# Side-chain changes in a minibinder against an XRE family regulator

The starting design is a 75-residue minibinder that lays three strands and a helix against a largely helical surface of its target, a bacterial XRE family transcriptional regulator.

Target sequence: MNNTTEQHLGSSFEDFLREESLLEETTAIATKRVLAWQIAEAMKKQNLTKTEMANKMQTNRASLNRLLDGNDTSLTLMTLAKAAAVLGLKVNIELVSLNEKLSSSAVDI

Starting design: MSTRRETLDVPVRIPLSKDDRERFRRGLRAGEKDPDENLDWDRIGRYRVRPLSLDGDILTILYTFVVEVPDDDDQ

Modelled complex:
Amino acid sequence: MNNTTEQHLGSSFEDFLREESLLEETTAIATKRVLAWQIAEAMKKQNLTKTEMANKMQTNRASLNRLLDGNDTSLTLMTLAKAAAVLGLKVNIELVSLNEKLSSSAVDI
Amino acid sequence: MSTRRETLDVPVRIPLSKDDRERFRRGLRAGEKDPDENLDWDRIGRYRVRPLSLDGDILTILYTFVVEVPDDDDQ
């Protein structure tokens, strides 16, 4: 039996999403929207059209449009790496604990 | 060419079942204040997740990321 399910340590909203099996989908959508936005901003800063970007990535316009669509979570790491290379960016990926707010600030209530 | 760090708010909308709405409302009242000061916002890619609104059965979730954005300087 999992004895942590009864905690009243101020369950976070992330805990709610995880317990309801919603966290994976919502996080994937949010993450994709950020990546799509960052790629679009980098293209804008470098004055790259979609045609130029697709050519430099050696892909077609439709695949680039899917990459830029924040609602399409079917991104591969290879596609992300190709976009980053064209834009002169590095990909940093970090997996962190969801309960970090309990680390040093947990207080008796 | 210069950049700055900003927070980027990303709303995500999901429907909640009746039971999930009731559990959400109970959890919200029982939840602790989210101590933003304990999160290192200087690290790009870090994010927080919080509820923004519940309208009918649609929960709007707000993800806030730390991102690097270009300045408006064009050459």

The binder's first and third strands run along the target helix that carries Thr26, Ala30, Val34 and Trp37. Binder residues Phe24, Val49, Pro51, Leu59 and Ile61 gather around the target's Phe13. All structures and binding effects described here are computed, not measured. Each round applies its mutations to the running best.

## Round 1: E32F

Glu32, in a binder loop, rests against the target's Gly10. Carrying E32F, the binder is predicted to attach far more firmly.

Phe32 contacts the target's Ser12, Phe13 and Phe16, and the binder's Lys33 gains a backbone hydrogen bond with target Ser11. An aromatic ring probably suits these phenylalanines better than a carboxylate, which is costly to remove from water. E32F is carried forward.

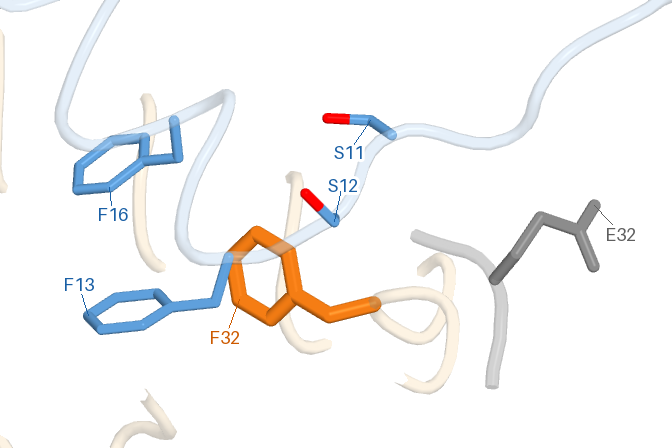
E32F near target Ser11, Ser12, Phe13 and Phe16, with the old binder laid onto the new pose, the old side chain gray, the new one orange and target residues blue. These views use one predicted model apiece and draw its polar contacts as dashes; the discussion ignores those that don't recur across predictions.

## Round 2: L16M

The binder's loop residue Leu16 only grazes the target's Leu22. The change to methionine makes the predicted hold on the target much looser.

The variant cannot be placed reliably on the target, so contacts offer no explanation. Branched leucine may support the loop better than flexible methionine. Leu16 stays.

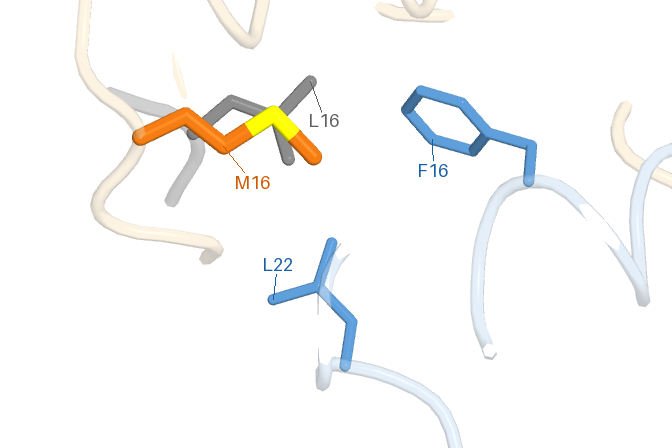
L16M laid onto the earlier design's pose, with target Phe16 and Leu22.

## Round 3: P11D/I61Y/F65Y

In the binder's first strand, the Pro11 backbone hydrogen-bonds to target Arg33. In its third, Ile61 touches target Phe13, Leu17 and Thr26, while Phe65 touches target Ala30 and Val34. P11D/I61Y/F65Y is a large predicted regression from the running best.

No dependable model of the complex emerges. The tyrosines may crowd the interface or bury unpaired hydroxyls, but no single mutation can be blamed. All three are dropped.

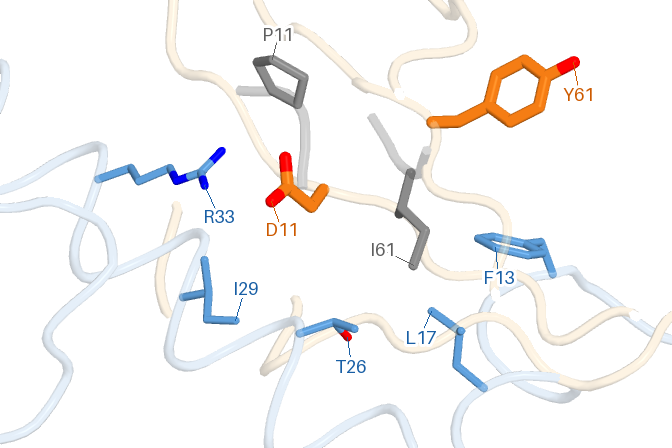
I61Y and P11D laid onto the earlier design's pose, with target Phe13, Leu17, Thr26, Ile29 and Arg33.

## Round 4: N38V

Asn38 lies in a binder loop and makes no lasting contact with the target. The N38V variant's predicted affinity is about the same.

Val38 also stays clear of the target, which probably explains the indifference, although the binder's Arg23 loses its packing against target Glu20. Asn38 is retained.

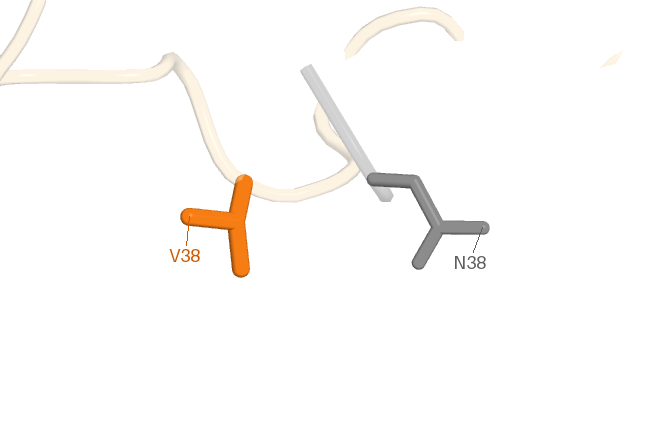
N38V, with the old binder laid onto the new pose and no target residue near enough to draw.

## Round 5: D20A

Asp20, in the binder's helix, sits against the target's Glu20, and both are negatively charged. With D20A, the binder is expected to attach more firmly.

Ala20 only brushes the target's Phe16 and Glu20, so the gain probably comes from relieving charge repulsion. Removing an unfavorable contact can help even when little replaces it. D20A joins the running best.

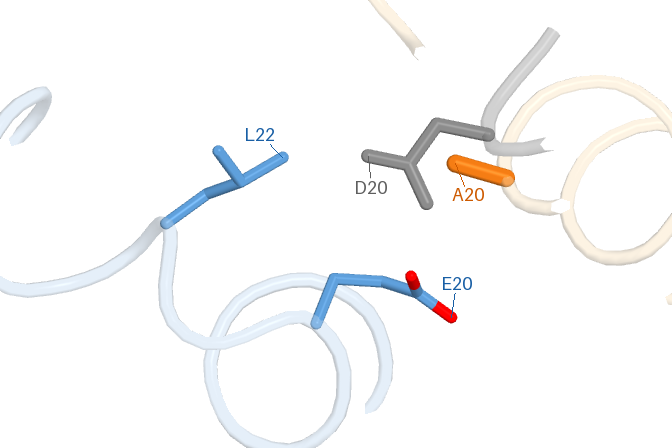
D20A with target Glu20 and Leu22.

## Round 6: I14T/D19A/I61V

The binder's first-strand Ile14 touches target Leu22, Glu25 and Thr26, its helical Asp19 has no regular partner, and its Ile61 meets target Phe13, Leu17 and Thr26. The modelled effect of I14T/D19A/I61V is a tighter hold.

Thr14 keeps only target Thr26, Val61 keeps target Phe13 and Leu17, and Ala19 remains out of contact. The binder's Arg43 and Arg46 gain salt bridges to target Glu94, while its Gly31 loses a backbone hydrogen bond to target Gly10. Smaller side chains may let the sheet settle differently, though the credit cannot be divided. All three mutations are carried forward.

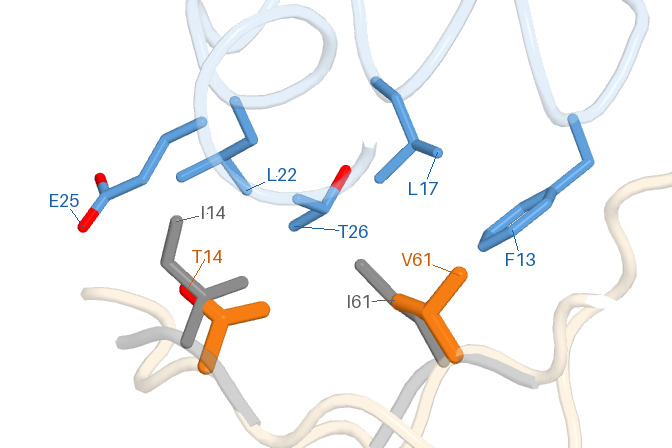
I61V and I14T with target Phe13, Leu17, Leu22, Glu25 and Thr26.

## Round 7: F32Y/R50K/Y63F

The binder's Phe32 covers target Ser12, Phe13 and Phe16, and its second-strand Arg50 skims that same Phe13. Its third-strand Tyr63 lies against target Thr26, Thr27 and Ala30, hydrogen-bonding to both threonines. In the prediction, F32Y/R50K/Y63F falls far behind the running best.

Tyr32 and Lys50 preserve the earlier contacts, but Phe63 loses the hydrogen bonds and now meets target Ala30 and Val34. The binder shifts, breaking the bond from its Pro11 to target Arg33. The missing hydroxyl at position 63 is a likely cause, though it is not isolated here. None of the mutations is kept.

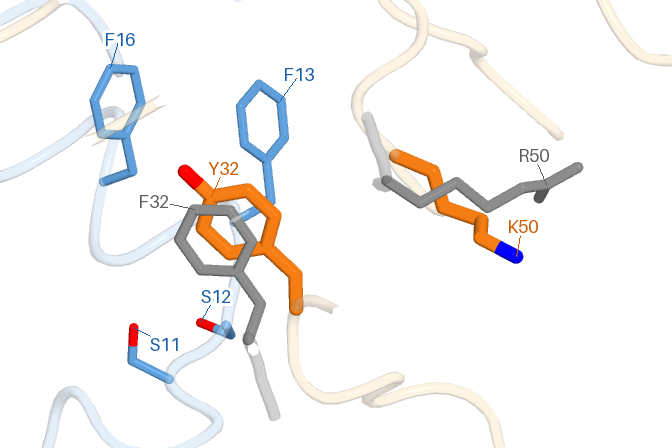
F32Y and R50K with target Ser11, Ser12, Phe13 and Phe16.

## Round 8: V12M/R23M/L59V

On the binder, first-strand Val12 touches target Thr26, Ile29 and Ala30, helical Arg23 forms a salt bridge with target Glu20, and third-strand Leu59 meets target Phe13. The V12M/R23M/L59V variant's computed affinity decreases sharply.

Met12 retains valine's partners, Met23 trades the salt bridge for contact with target Phe16, and Val59 no longer reaches the target. The lost charge pair and thinner packing around target Phe13 could both contribute. The running best stands.

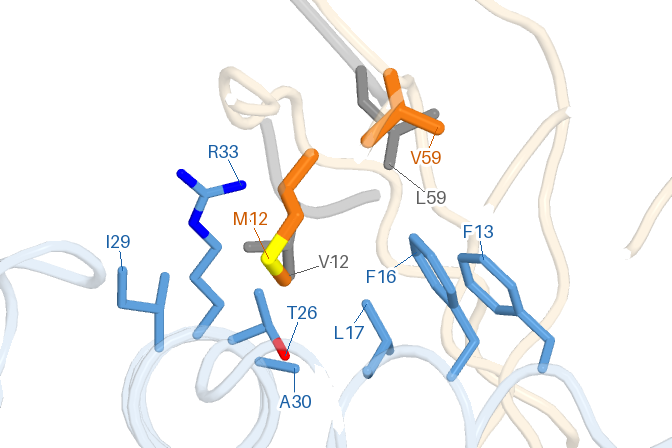
V12M and L59V with target Phe13, Phe16, Leu17, Thr26, Ile29, Ala30 and Arg33.

## Round 9: V12Y/R23N/Y63F

These mutations replace the binder's Val12, beside target Thr26, Ile29 and Ala30; its Arg23, paired with target Glu20; and its Tyr63, bonded to target Thr26 and Thr27. Carrying V12Y/R23N/Y63F, the binder is predicted to attach far less firmly.

Tyr12 hydrogen-bonds to target Glu25 and Asn23 to target Glu20, while Phe63 touches target Thr26 and Ala30 without hydrogen bonding. The new bonds apparently fail to replace the salt bridge and the bonds of Tyr63, although the effects cannot be separated. The variant is set aside.

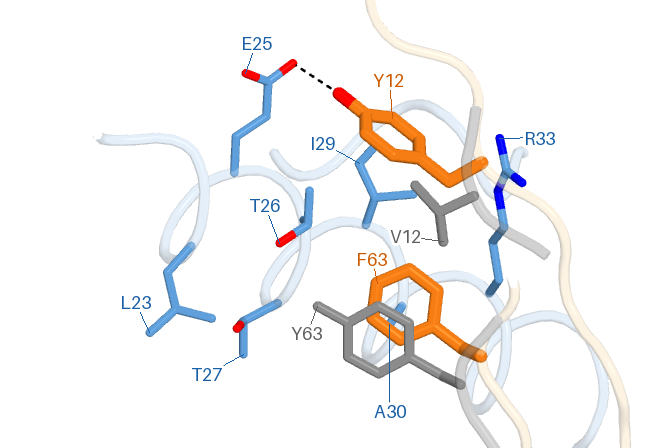
Y63F and V12Y with target Leu23, Glu25, Thr26, Thr27, Ile29, Ala30 and Arg33.

## Round 10: Y63S

Here the binder's Tyr63 changes alone. It touches target Thr26, Thr27 and Ala30, and its hydrogen bonds reach both threonines, including the Thr27 backbone. The change to serine leaves the modelled hold much looser.

Ser63 makes only glancing contact with target Ala30. Serine has a hydroxyl too, but it seems too short to deliver that group to the threonines or to fill the ring's space. Tyr63 stays.

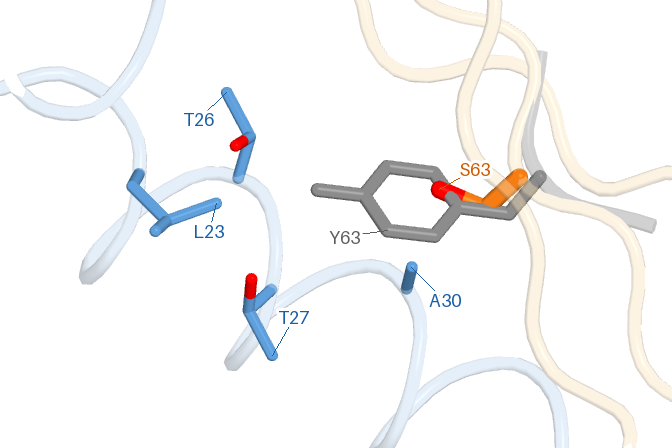
Y63S with target Leu23, Thr26, Thr27 and Ala30.

## Round 11: K33I

The binder's loop residue Lys33 lies against target Gly10 and Ser12 and shares a backbone hydrogen bond with target Ser11. K33I is a predicted regression from the running best.

Ile33 turns to target Phe13 and Phe16, and the binder's Phe32 loses contact with both. The new hydrophobic residue appears to compete with its neighbor for the same patch, giving up the Ser11 bond as it does so. Lys33 is retained.

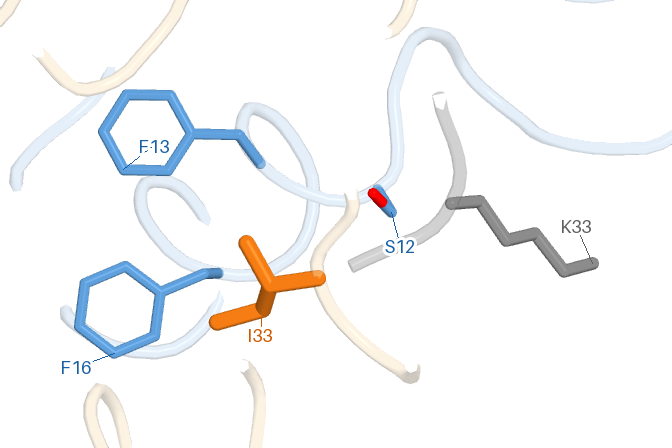
K33I with target Ser12, Phe13 and Phe16, the old binder laid onto the new pose.

## Round 12: V12A

The binder's Val12 nestles among target Thr26, Ile29 and Ala30. The V12A variant's predicted affinity decreases.

Ala12 still touches the first two but no longer reaches target Ala30. The smaller side chain probably leaves a gap, which a new contact between binder Val10 and target Val34 does not offset. Val12 stays.

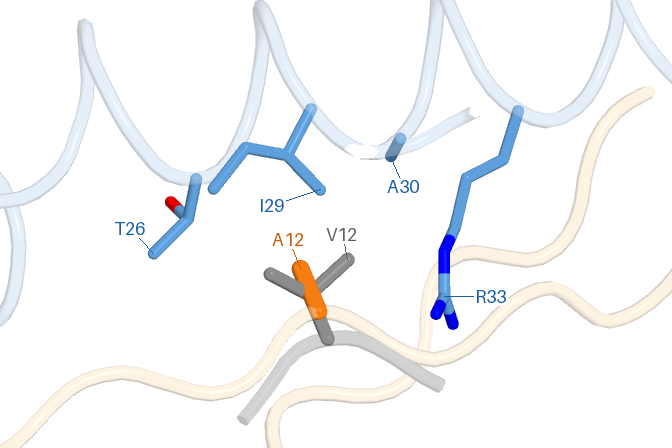
V12A with target Thr26, Ile29, Ala30 and Arg33.

## Round 13: Y63L

Leucine now replaces the binder's Tyr63, which bonds to target Thr26 and Thr27 and leans on target Ala30. With Y63L, the binder is expected to attach much less firmly.

Leu63 sits farther along the target helix, against Ala30, Arg33 and Val34. The binder shifts, and its Pro11 loses the hydrogen bond to target Arg33. Hydrophobic bulk alone seems insufficient to keep the sheet aligned. Y63L is discarded.

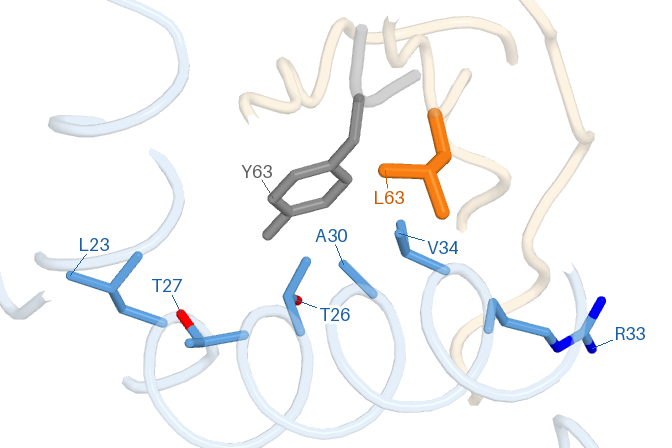
Y63L with target Leu23, Thr26, Thr27, Ala30, Arg33 and Val34.

## Round 14: F32Y/V61I/Y63F

The binder's Phe32 touches target Ser12, Phe13 and Phe16, its Val61 meets target Phe13 and Leu17, and its Tyr63 bonds to the target's threonine pair. The computed effect of F32Y/V61I/Y63F is a far looser hold.

Tyr32 keeps the same partners, and Ile61 exchanges target Leu17 for Thr26. As in round 7, the binder shifts and Phe63 lies on target Ala30 and Val34. Y63F is common to rounds 7, 9 and 14, which points to the lost hydroxyl without proving it responsible. The running best is unchanged.

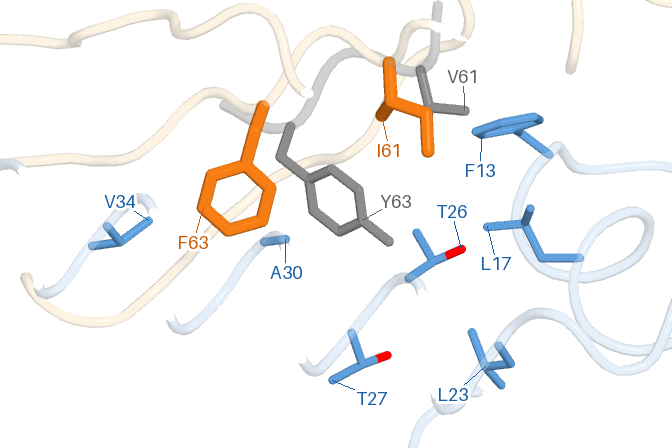
Y63F and V61I with target Phe13, Leu17, Leu23, Thr26, Thr27, Ala30 and Val34.

## Round 15: F32V

The ring of the binder's Phe32 spans target Ser12, Phe13 and Phe16. F32V is predicted to be a large step back from the running best.

Val32 makes no persistent target contact, and the backbone bond between binder Lys33 and target Ser11 disappears. Together with round 1, this suggests that the position needs reach as well as hydrophobic character. Phe32 stays.

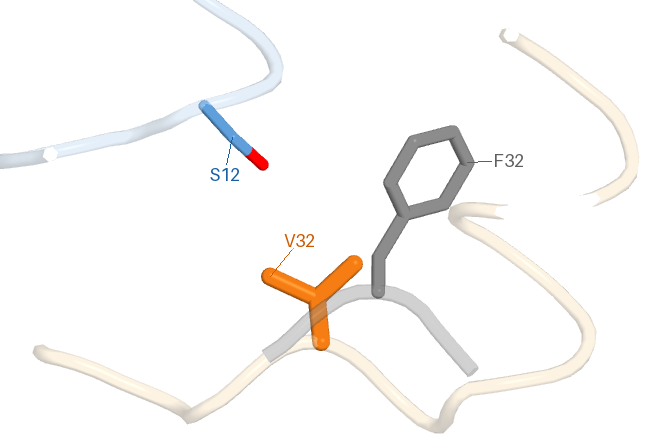
F32V with target Ser12, the old binder laid onto the new pose.

## Round 16: Y47W

Tyr47, in the binder's second strand, lightly touches target Thr27. The Y47W variant's predicted affinity is roughly maintained.

Trp47 rests against target Glu14 and Thr27 and some packing is added elsewhere, but the binder's Arg46 loses its salt bridge to target Glu94. The gains and the loss may cancel. Y47W is not carried forward.

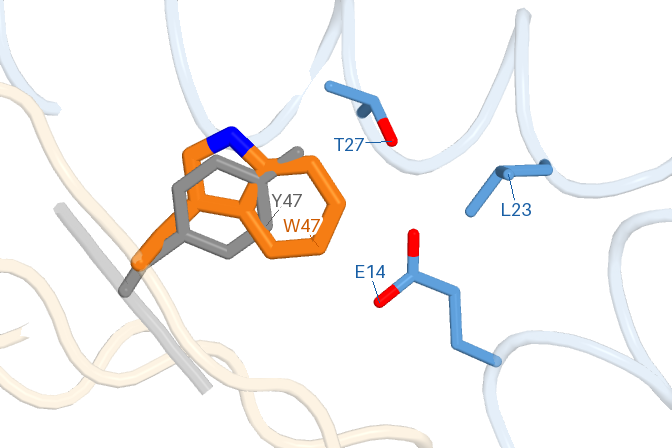
Y47W with target Glu14, Leu23 and Thr27.

## The final design and what the target favors

The overall best is the round 6 design, which carries I14T/D19A/D20A/E32F/I61V. It is predicted to bind far better than the start, and its interface is modelled with confidence.

Final design: MSTRRETLDVPVRTPLSKAARERFRRGLRAGFKDPDENLDWDRIGRYRVRPLSLDGDILTVLYTFVVEVPDDDDQ

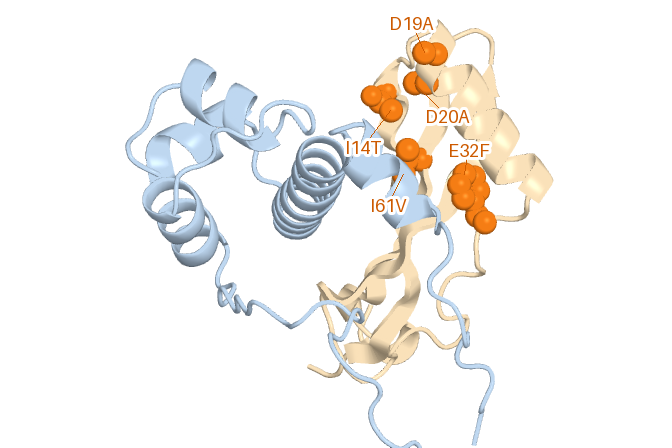
The whole final complex, with the target pale blue, the binder pale orange and side chains that differ from the start as orange spheres.

The predictions favor two aromatic anchors on the binder. Tyrosine at position 63 combines ring packing with hydrogen bonds to target Thr26 and Thr27. Phenylalanine at position 32 covers target Phe13 and Phe16, with the adjacent Lys33 backbone bonded to target Ser11. Tyrosine at 32 remains unresolved because it appears only alongside Y63F.

Around these anchors, the predictions prefer valine to alanine at binder position 12, leucine to methionine at 16, and alanine to aspartate at 20. The favored design also keeps Leu59 and Val61 against target Phe13 and Arg23 paired with target Glu20, although these positions are never varied alone.

The changes to avoid, on these predictions, are placing negative charge beside target Glu20, shortening either anchor, removing the hydrogen bonds at binder position 63, and adding a hydrophobic neighbor that displaces the binder's Phe32.